# Fitting a minibinder to the aromatic face of RecX

A tryptophan sits one helical turn from a tyrosine on the regulatory protein RecX from Pseudoalteromonas, offering two rings that can both pack and form hydrogen bonds. Here an 85-residue minibinder meets that surface. Its structures, and every effect on binding described below, come from a prediction model, not from laboratory tests.

The target: MTEKEQAKLKNYVLWLLSRQEYSKAQIAKKLAARCEDNEFIEKLILWCEDYGFIDDIRYAESFVRRQINKGLGLMRIKNEAYQKGVSADLVQTIVEELEIDWYLQAQSAYNKKFTNTSSSLDFKEKAKRIRYMSYRGFNHEQIEFAMQTSPSNE

The starting binder: GEEAARRFREEARAILREFRPPGRRRIGVQATYAISQALEVEPGMEEAIREVYQEGSPEQQEVVRAAYEAASSLEGLPFDESVLR

The predicted pose of the binder on its target:
Amino acid sequence: MTEKEQAKLKNYVLWLLSRQEYSKAQIAKKLAARCEDNEFIEKLILWCEDYGFIDDIRYAESFVRRQINKGLGLMRIKNEAYQKGVSADLVQTIVEELEIDWYLQAQSAYNKKFTNTSSSLDFKEKAKRIRYMSYRGFNHEQIEFAMQTSPSNE
Amino acid sequence: GEEAARRFREEARAILREFRPPGRRRIGVQATYAISQALEVEPGMEEAIREVYQEGSPEQQEVVRAAYEAASSLEGLPFDESVLR
């Protein structure tokens, strides 16, 4: 790999990282699309890590906090994290450190979505609400808790 | 030239105005990129870097110092902190 090619890749990675944070896997993929020299790519990534420009723990913590703020459940967060190069184990560690109460998370997401009041929910409406909450990543127990303990616009 | 120095100072000052903990690492990367671009273009850009450094608060000065060190490391250049004084 020529010095000119190396300089272009160095500028590219700095430009990427100056605009947003990325996981190591995301940067590796972007660099591999522009360069076949895997040894140089690995050295450049290590340099980025040494200076703190890449930090998967920091990336994952920021990502998980954003997904929690969107009202998502743990299963959805783990699935989306996987697409970003963040392991489910790392997500689990982060949510345990944040002491997330998934039952309260589900309750909050439910109340935010279902604001219209009915004195009782028929079978079709209950099924619709369960499907919505499942797609957001909550498990059965969390969904049941949210539906049973929420005042449902009251 | 003077045009490149002017653009660098404007960009660097804008970067430093957005500085806030804990956003420090992204500001650090932005400053590193700006300095790396400046050093690649012209040999006289060190004076512009020094001017931006000297204008800053102690915390902003540390951002510039660390960015200058990182940019020098990336280019394989020796780092001499006295350039900033």

The binder's helix 2 lies across RecX's Leu14, Trp15, Leu17, Ser18 and Phe53, while helix 4 meets the aromatic pair, Trp47 and Tyr51. Each mutant is built on and compared with the best design so far, called the template. Substitutions are always in the binder, and their contact partners are in RecX.

## Thr32→Ala

Thr32, on helix 2, packs against Leu14 and Phe53. Can alanine do the same job? Predicted binding is reduced, and the template stays. Ala32 reaches Phe53 but not Leu14, so the smaller side chain probably leaves this hydrophobic patch less well covered.

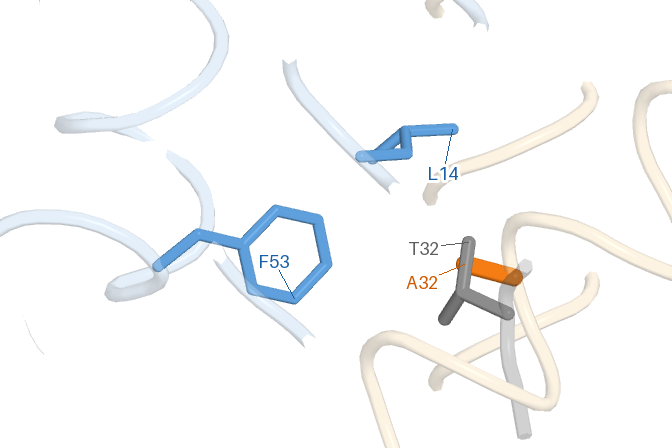
Thr32→Ala beside Leu14 and Phe53, with the old side chain in gray, the new one in orange and target residues in blue. The close-ups each come from a single predicted structure, whose polar contacts are dashed; the description keeps to bonds found in a majority of the models.

## Gln30→Glu, Tyr33→Trp, Ala70→Val and Leu74→Ile

On helix 2, Gln30 hydrogen-bonds to Ser18's backbone and Tyr33 rests on Leu14 and Trp15. On helix 4, Ala70 touches Trp47 and Tyr51, while Leu74 contacts Lys10, Leu14 and Trp47. What happens when all four change?

Predicted binding is greatly reduced, and the mutant is dropped. The model cannot place it reliably. Added bulk and branching may crowd the interface, but no single substitution can be blamed.

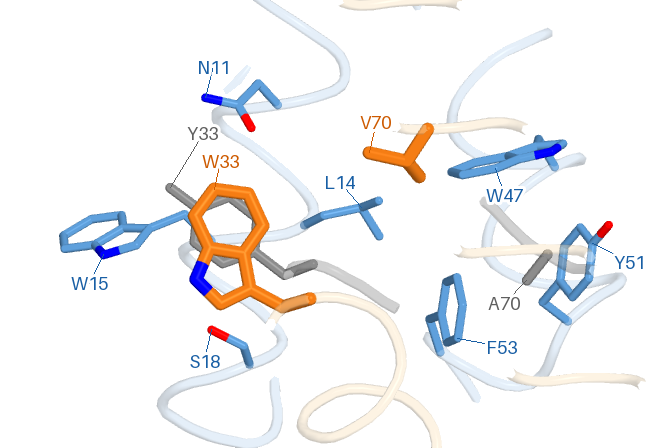
Tyr33→Trp and Ala70→Val among target residues including Leu14, Trp15, Trp47 and Tyr51.

## Gly1→Ser

Does the binder's first residue, which has no lasting contact with RecX, matter? With serine there, predicted binding is essentially unchanged, so glycine stays. Ser1 also finds no partner. Elsewhere, Arg26 gains contact with Gln20 and Arg25 loses its salt bridge to Glu21, with no evident net effect.

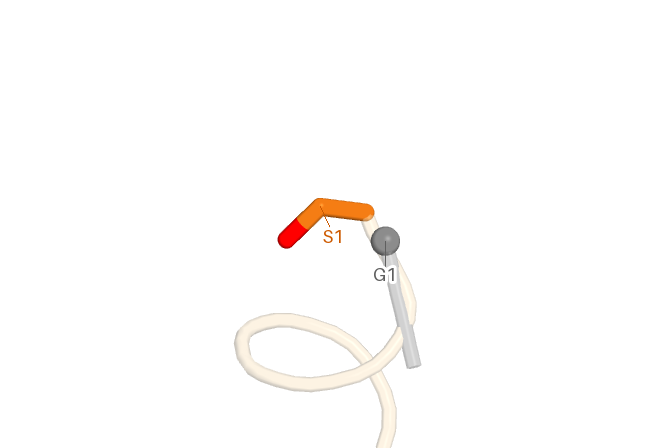
Gly1→Ser, with no target residue close enough to be drawn.

## Arg26→Glu

Arg26, early in helix 2, only grazes Ser18, Arg19 and Gln20. What does reversing its charge do? Predicted binding is about the same, and the substitution is not kept. Glu26 brushes Ser18, while Arg25 gains a hydrogen bond to Gln20's backbone. Charge seems to count for little at this edge.

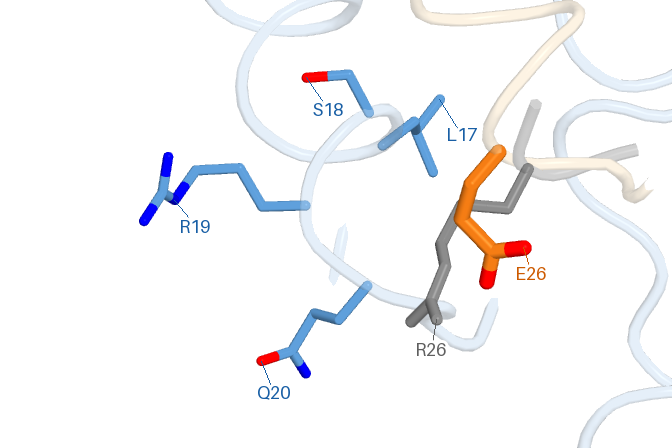
Arg26→Glu near Leu17, Ser18, Arg19 and Gln20.

## Ser36→Leu

Ser36 on helix 2 makes faint contact with Asn11 and Leu14. How does a larger, hydrophobic residue fare? It leaves predicted binding more or less unchanged, and serine remains. Leu36 touches the same pair just as lightly, so its extra carbons apparently bury little of the target.

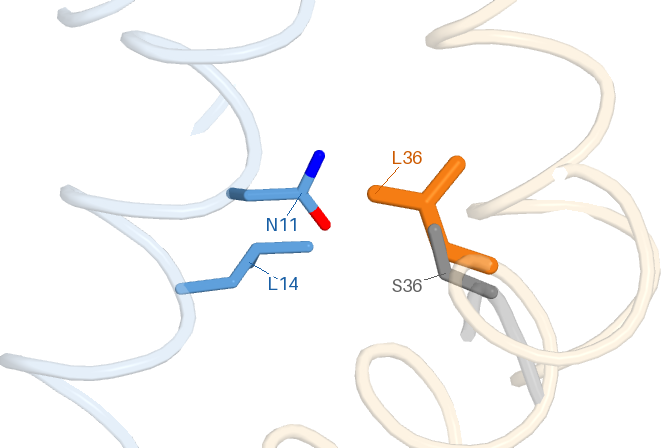
Ser36→Leu beside Asn11 and Leu14.

## Val29→Ile, Tyr33→Arg, Ala70→Leu and Leu74→Lys

Val29 packs on Leu17, Ser18 and Phe53, and Tyr33 on Leu14 and Trp15. Ala70 and Leu74 share Trp47. How does RecX respond to two larger hydrophobic residues and two positive charges?

Predicted binding is sharply reduced, and the template stands. The binder shifts position. Ile29 adds Leu14 and Arg33 keeps the tyrosine's partners, but Leu70 moves to Lys10, and Lys74 only skims Lys4, Ala7 and Asn11. Ala66 and Glu69 take up contacts on the aromatic pair, while Thr32 leaves Phe53. Helix 4 may no longer fit its original seat, though the four effects cannot be separated.

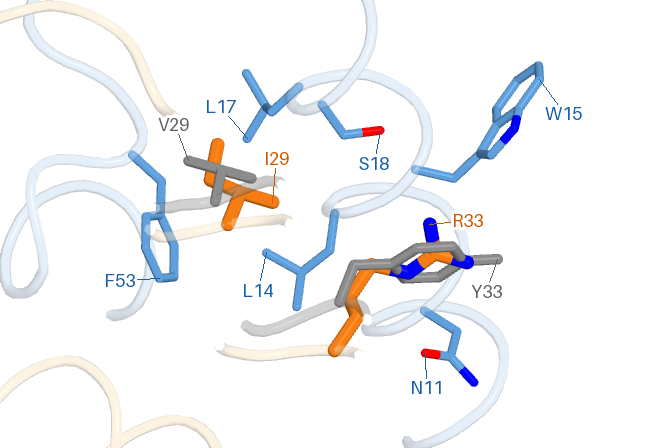
Val29→Ile and Tyr33→Arg with Leu14, Trp15, Leu17, Ser18 and Phe53.

## Tyr33→Glu, Glu69→His, Ser73→Thr and Leu74→Lys

On helix 4, Glu69 grazes Tyr51, Ser73 hydrogen-bonds to both Trp47 and Tyr51, and Leu74 packs on Lys10, Leu14 and Trp47. What follows from changing these along with Tyr33, which covers Leu14 and Trp15?

Predicted binding is heavily reduced, and nothing carries forward. No dependable pose emerges. One plausible contributor is the pair of charges at 33 and 74, which would be costly to bury against Leu14.

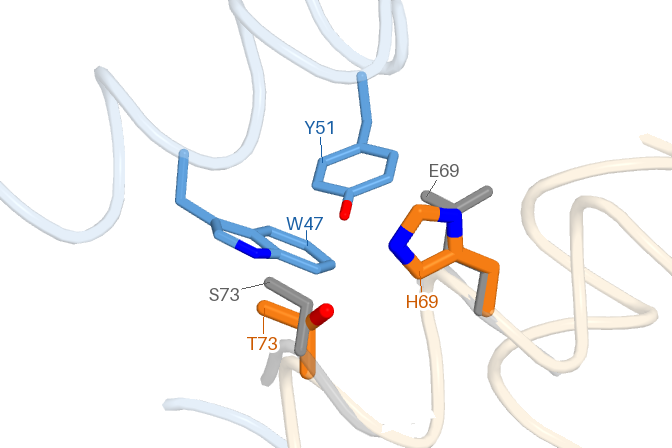
Ser73→Thr and Glu69→His near Trp47 and Tyr51, with the mutant laid onto the earlier design's pose.

## Arg26→Leu, Tyr33→Val, Ser36→Leu and Ala70→Arg

Arg26 and Ser36 barely reach RecX, whereas Tyr33 lies on Leu14 and Trp15, and Ala70 on Trp47 and Tyr51. What does this mixed set do?

The result is greatly reduced predicted binding, so the template holds. The binder's placement is too uncertain to read contacts from. Ser36→Leu was neutral alone, which points toward the others, perhaps the long, charged arginine in a space that alanine filled.

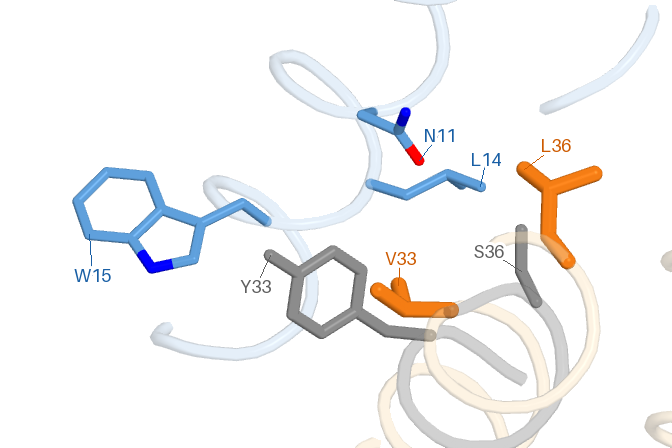
Tyr33→Val and Ser36→Leu beside Asn11, Leu14 and Trp15.

## Arg26→Gln

Would a neutral amide differ from arginine in its light contact with Ser18, Arg19 and Gln20? Predicted binding is effectively unchanged, and Arg26 stays. Gln26 packs against Gln20, while the salt bridge from Arg25 to Glu21 disappears. These may offset each other, or both may be minor.

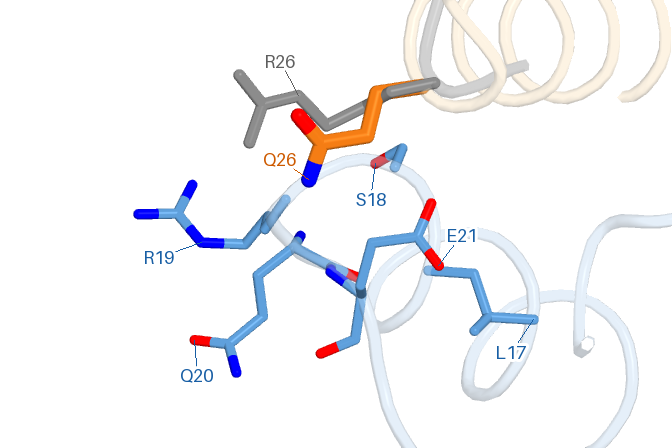
Arg26→Gln alongside the target stretch from Leu17 to Glu21.

## Arg26→Pro

Proline constrains the backbone and lacks an amide hydrogen. What happens when it replaces Arg26, loosely set against Ser18, Arg19 and Gln20? Predicted binding is about unchanged, and the template is retained. Pro26 packs on Arg58. Its place near the start of the helix, where proline is most easily accommodated, may explain the tolerance.

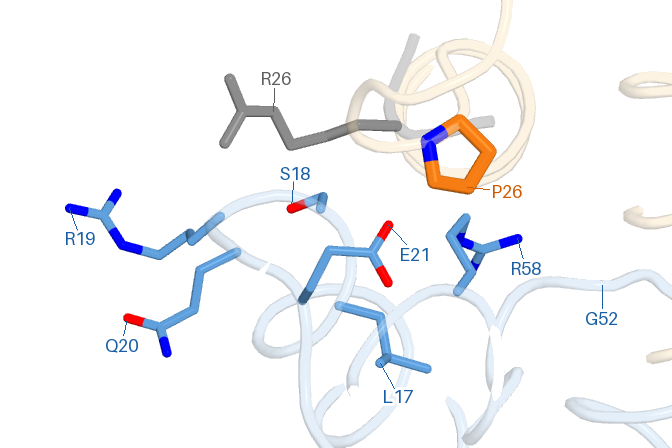
Arg26→Pro with nearby target residues including Ser18, Gln20 and Arg58.

## Glu69→Gln

Glu69 on helix 4 just brushes Tyr51. Does its charge matter? Removing it leaves predicted binding practically unchanged, and glutamate stays. Gln69 makes the same glancing contact, suggesting that this position lies at the rim of the interface.

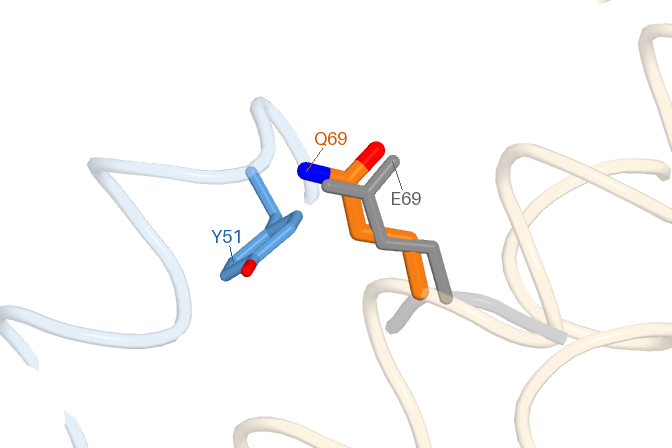
Glu69→Gln next to Tyr51.

## Gln30→Pro

Gln30 packs on Ser18 and hydrogen-bonds to its backbone. How does proline do here? Predicted binding is reduced, and the mutant is set aside. Pro30 still touches Ser18 but cannot donate the hydrogen bond, and Arg25 loses its Glu21 salt bridge and Arg58 packing. Proline this far into helix 2 may also distort it.

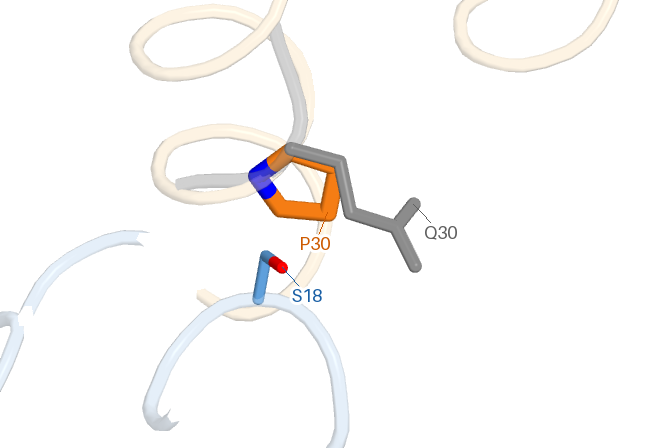
Gln30→Pro beside Ser18.

## Glu40→Arg

Farther along helix 2, Glu40 hydrogen-bonds to Asn11. What does the opposite charge bring? Predicted binding is improved, and this mutant becomes the template.

Arg40 keeps a hydrogen bond to Asn11 and also packs on Ala7, so its longer reach is a likely benefit. Charge attraction is a poor explanation, since the target's Lys10 is close by. The gain comes even though Gln30 loses packing on Ser18, Tyr33 on Trp15, and Leu74 on Leu14.

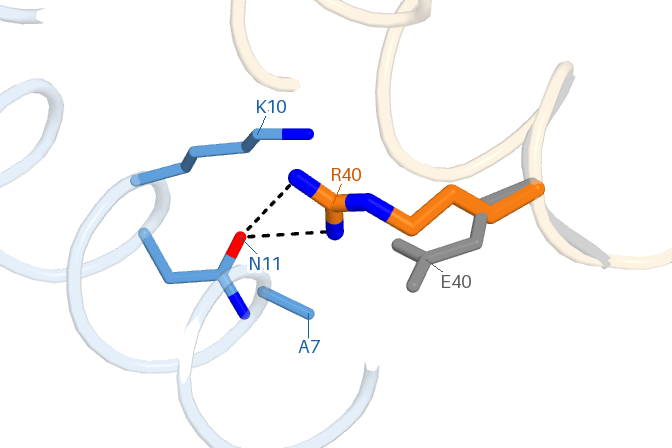
Glu40→Arg with Ala7, Lys10 and Asn11, the old binder laid onto the new pose.

## Tyr33→His, Gln37→Glu, Ser73→Asn and Leu74→Tyr

In this template, Tyr33 packs on Asn11 and Leu14, and Gln37 grazes Asn11. Ser73 hydrogen-bonds to Tyr51, while Leu74 contacts Lys10 and Trp47. How do these four replacements work together?

Predicted binding is strongly reduced, and none is adopted. His33 keeps only Leu14, Glu37 hydrogen-bonds to Asn11, Asn73 bonds to Trp47 instead of Tyr51, and Tyr74 retains leucine's packing partners. Arg25 loses packing on Glu21. These modest changes do not readily explain so large a drop.

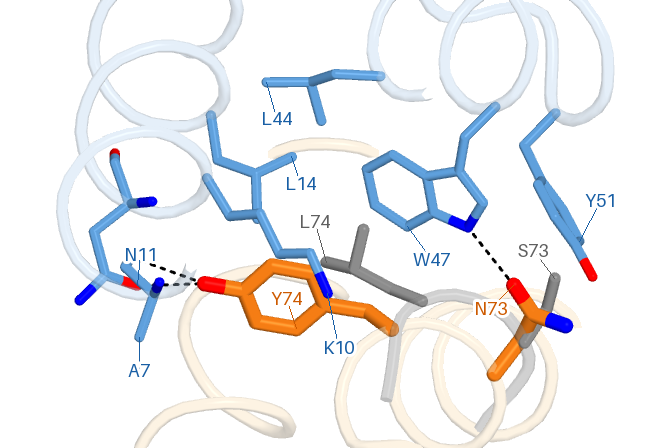
Leu74→Tyr and Ser73→Asn among target residues including Lys10, Leu14, Trp47 and Tyr51.

## Tyr33→Leu

What if Tyr33, resting on Asn11 and Leu14, alone becomes leucine? Predicted binding is improved, giving a new template that also carries Arg40.

Leu33 keeps both partners and regains Trp15, and neighboring Gln37 now packs on Asn11. A compact aliphatic side chain seems to fit against Leu14 and Trp15 better than tyrosine's long, rigid ring.

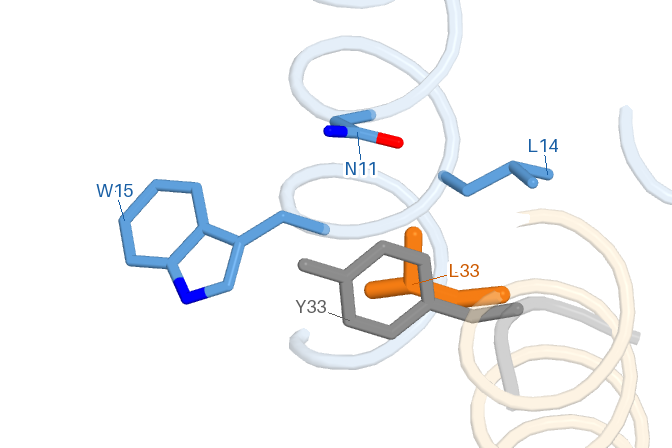
Tyr33→Leu with Asn11, Leu14 and Trp15.

## Phe19→Tyr, Pro22→Ser, Gly28→Glu and Val29→Ile

The binder's loop residues Phe19 and Pro22 have no regular contact with RecX, nor does Gly28 in helix 2. Val29 now packs on Leu14, Leu17, Ser18 and Phe53. What comes of changing all four?

Together they give improved predicted binding, and all enter the template. Tyr19 and Ser22 remain off the interface, Glu28 brushes Phe53, and Ile29 keeps valine's partners. Arg25 trades its contact with Leu17's backbone and its packing on Glu21 for packing on Arg58. Isoleucine may fill the patch more fully, and replacing glycine may steady the helix, but neither is tested alone.

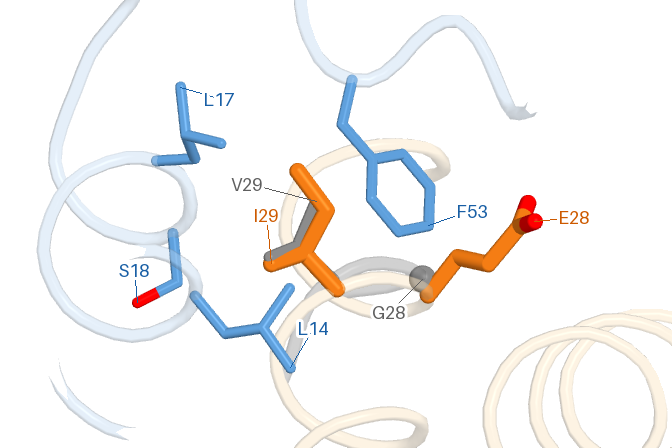
Val29→Ile and Gly28→Glu near Leu14, Leu17, Ser18 and Phe53.

## Ile29→Gly, Leu33→Met, Arg40→Leu and Ser73→Thr

Ile29 and Leu33 cover the patch around Leu14, Arg40 engages Ala7 and Asn11, and Ser73 hydrogen-bonds to Trp47 and Tyr51. What is the effect of replacing them together?

Predicted binding is greatly reduced, and the template remains. The model settles on no trustworthy pose. Glycine removes a packing side chain and leucine cannot make arginine's hydrogen bond, so several losses probably compound.

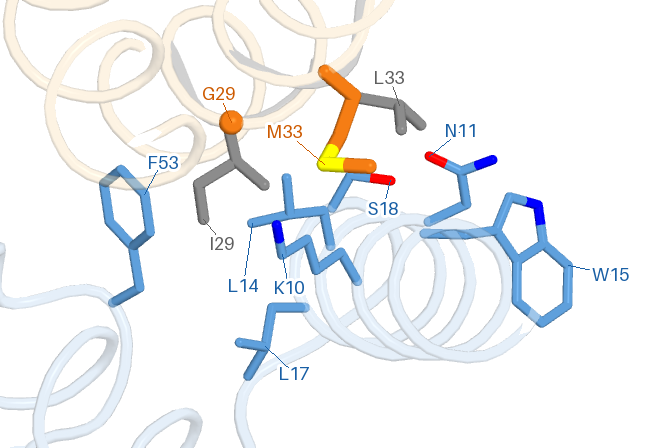
Leu33→Met and Ile29→Gly near Leu14, Trp15, Leu17 and Phe53, with the mutant laid onto the earlier design's pose.

## What RecX asks of a binder

The best design carries Phe19→Tyr, Pro22→Ser, Gly28→Glu, Val29→Ile, Tyr33→Leu and Glu40→Arg. Its predicted binding is greatly improved over the start, and its interface is modelled with confidence.

Its sequence: GEEAARRFREEARAILREYRPSGRRRIEIQATLAISQALRVEPGMEEAIREVYQEGSPEQQEVVRAAYEAASSLEGLPFDESVLR

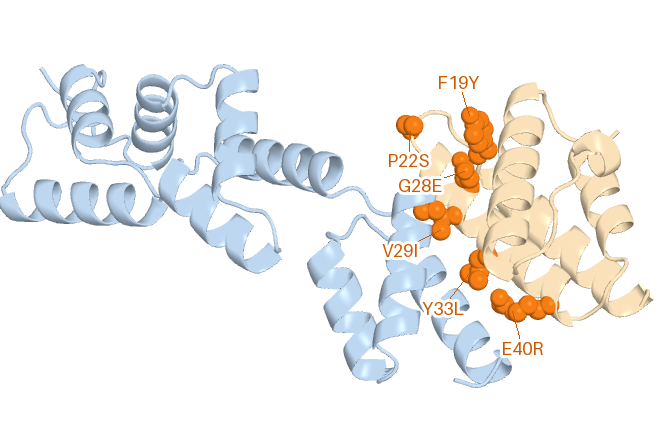
The whole final complex, with the target pale blue, the binder pale orange and side chains that differ from the start as orange spheres.

On helix 2, the predictions favor aliphatic residues at 29 and 33, here isoleucine and leucine, covering RecX's Leu14, Trp15, Leu17 and Phe53. Threonine is preferred to alanine at 32, and arginine to glutamate at 40, where it reaches Ala7 and Asn11. At the other end, Arg25 forms a salt bridge with Glu21 and Arg26 bonds to Ser18's backbone, although that bridge can lapse, and positions 26, 36 and 69 tolerate single substitutions.

On helix 4, the favored arrangement is small Ala70 against Trp47 and Tyr51, Ser73 hydrogen-bonding to both, and Leu74 packing on Lys10 and Trp47, with Glu75 forming a salt bridge to Lys10. Every mutant that alters 70, 73 or 74 has much weaker predicted binding, though each carries other substitutions too. The predictions argue against proline at 30 and, more tentatively, against bulk at 70 or 73 and charges on the hydrophobic patch.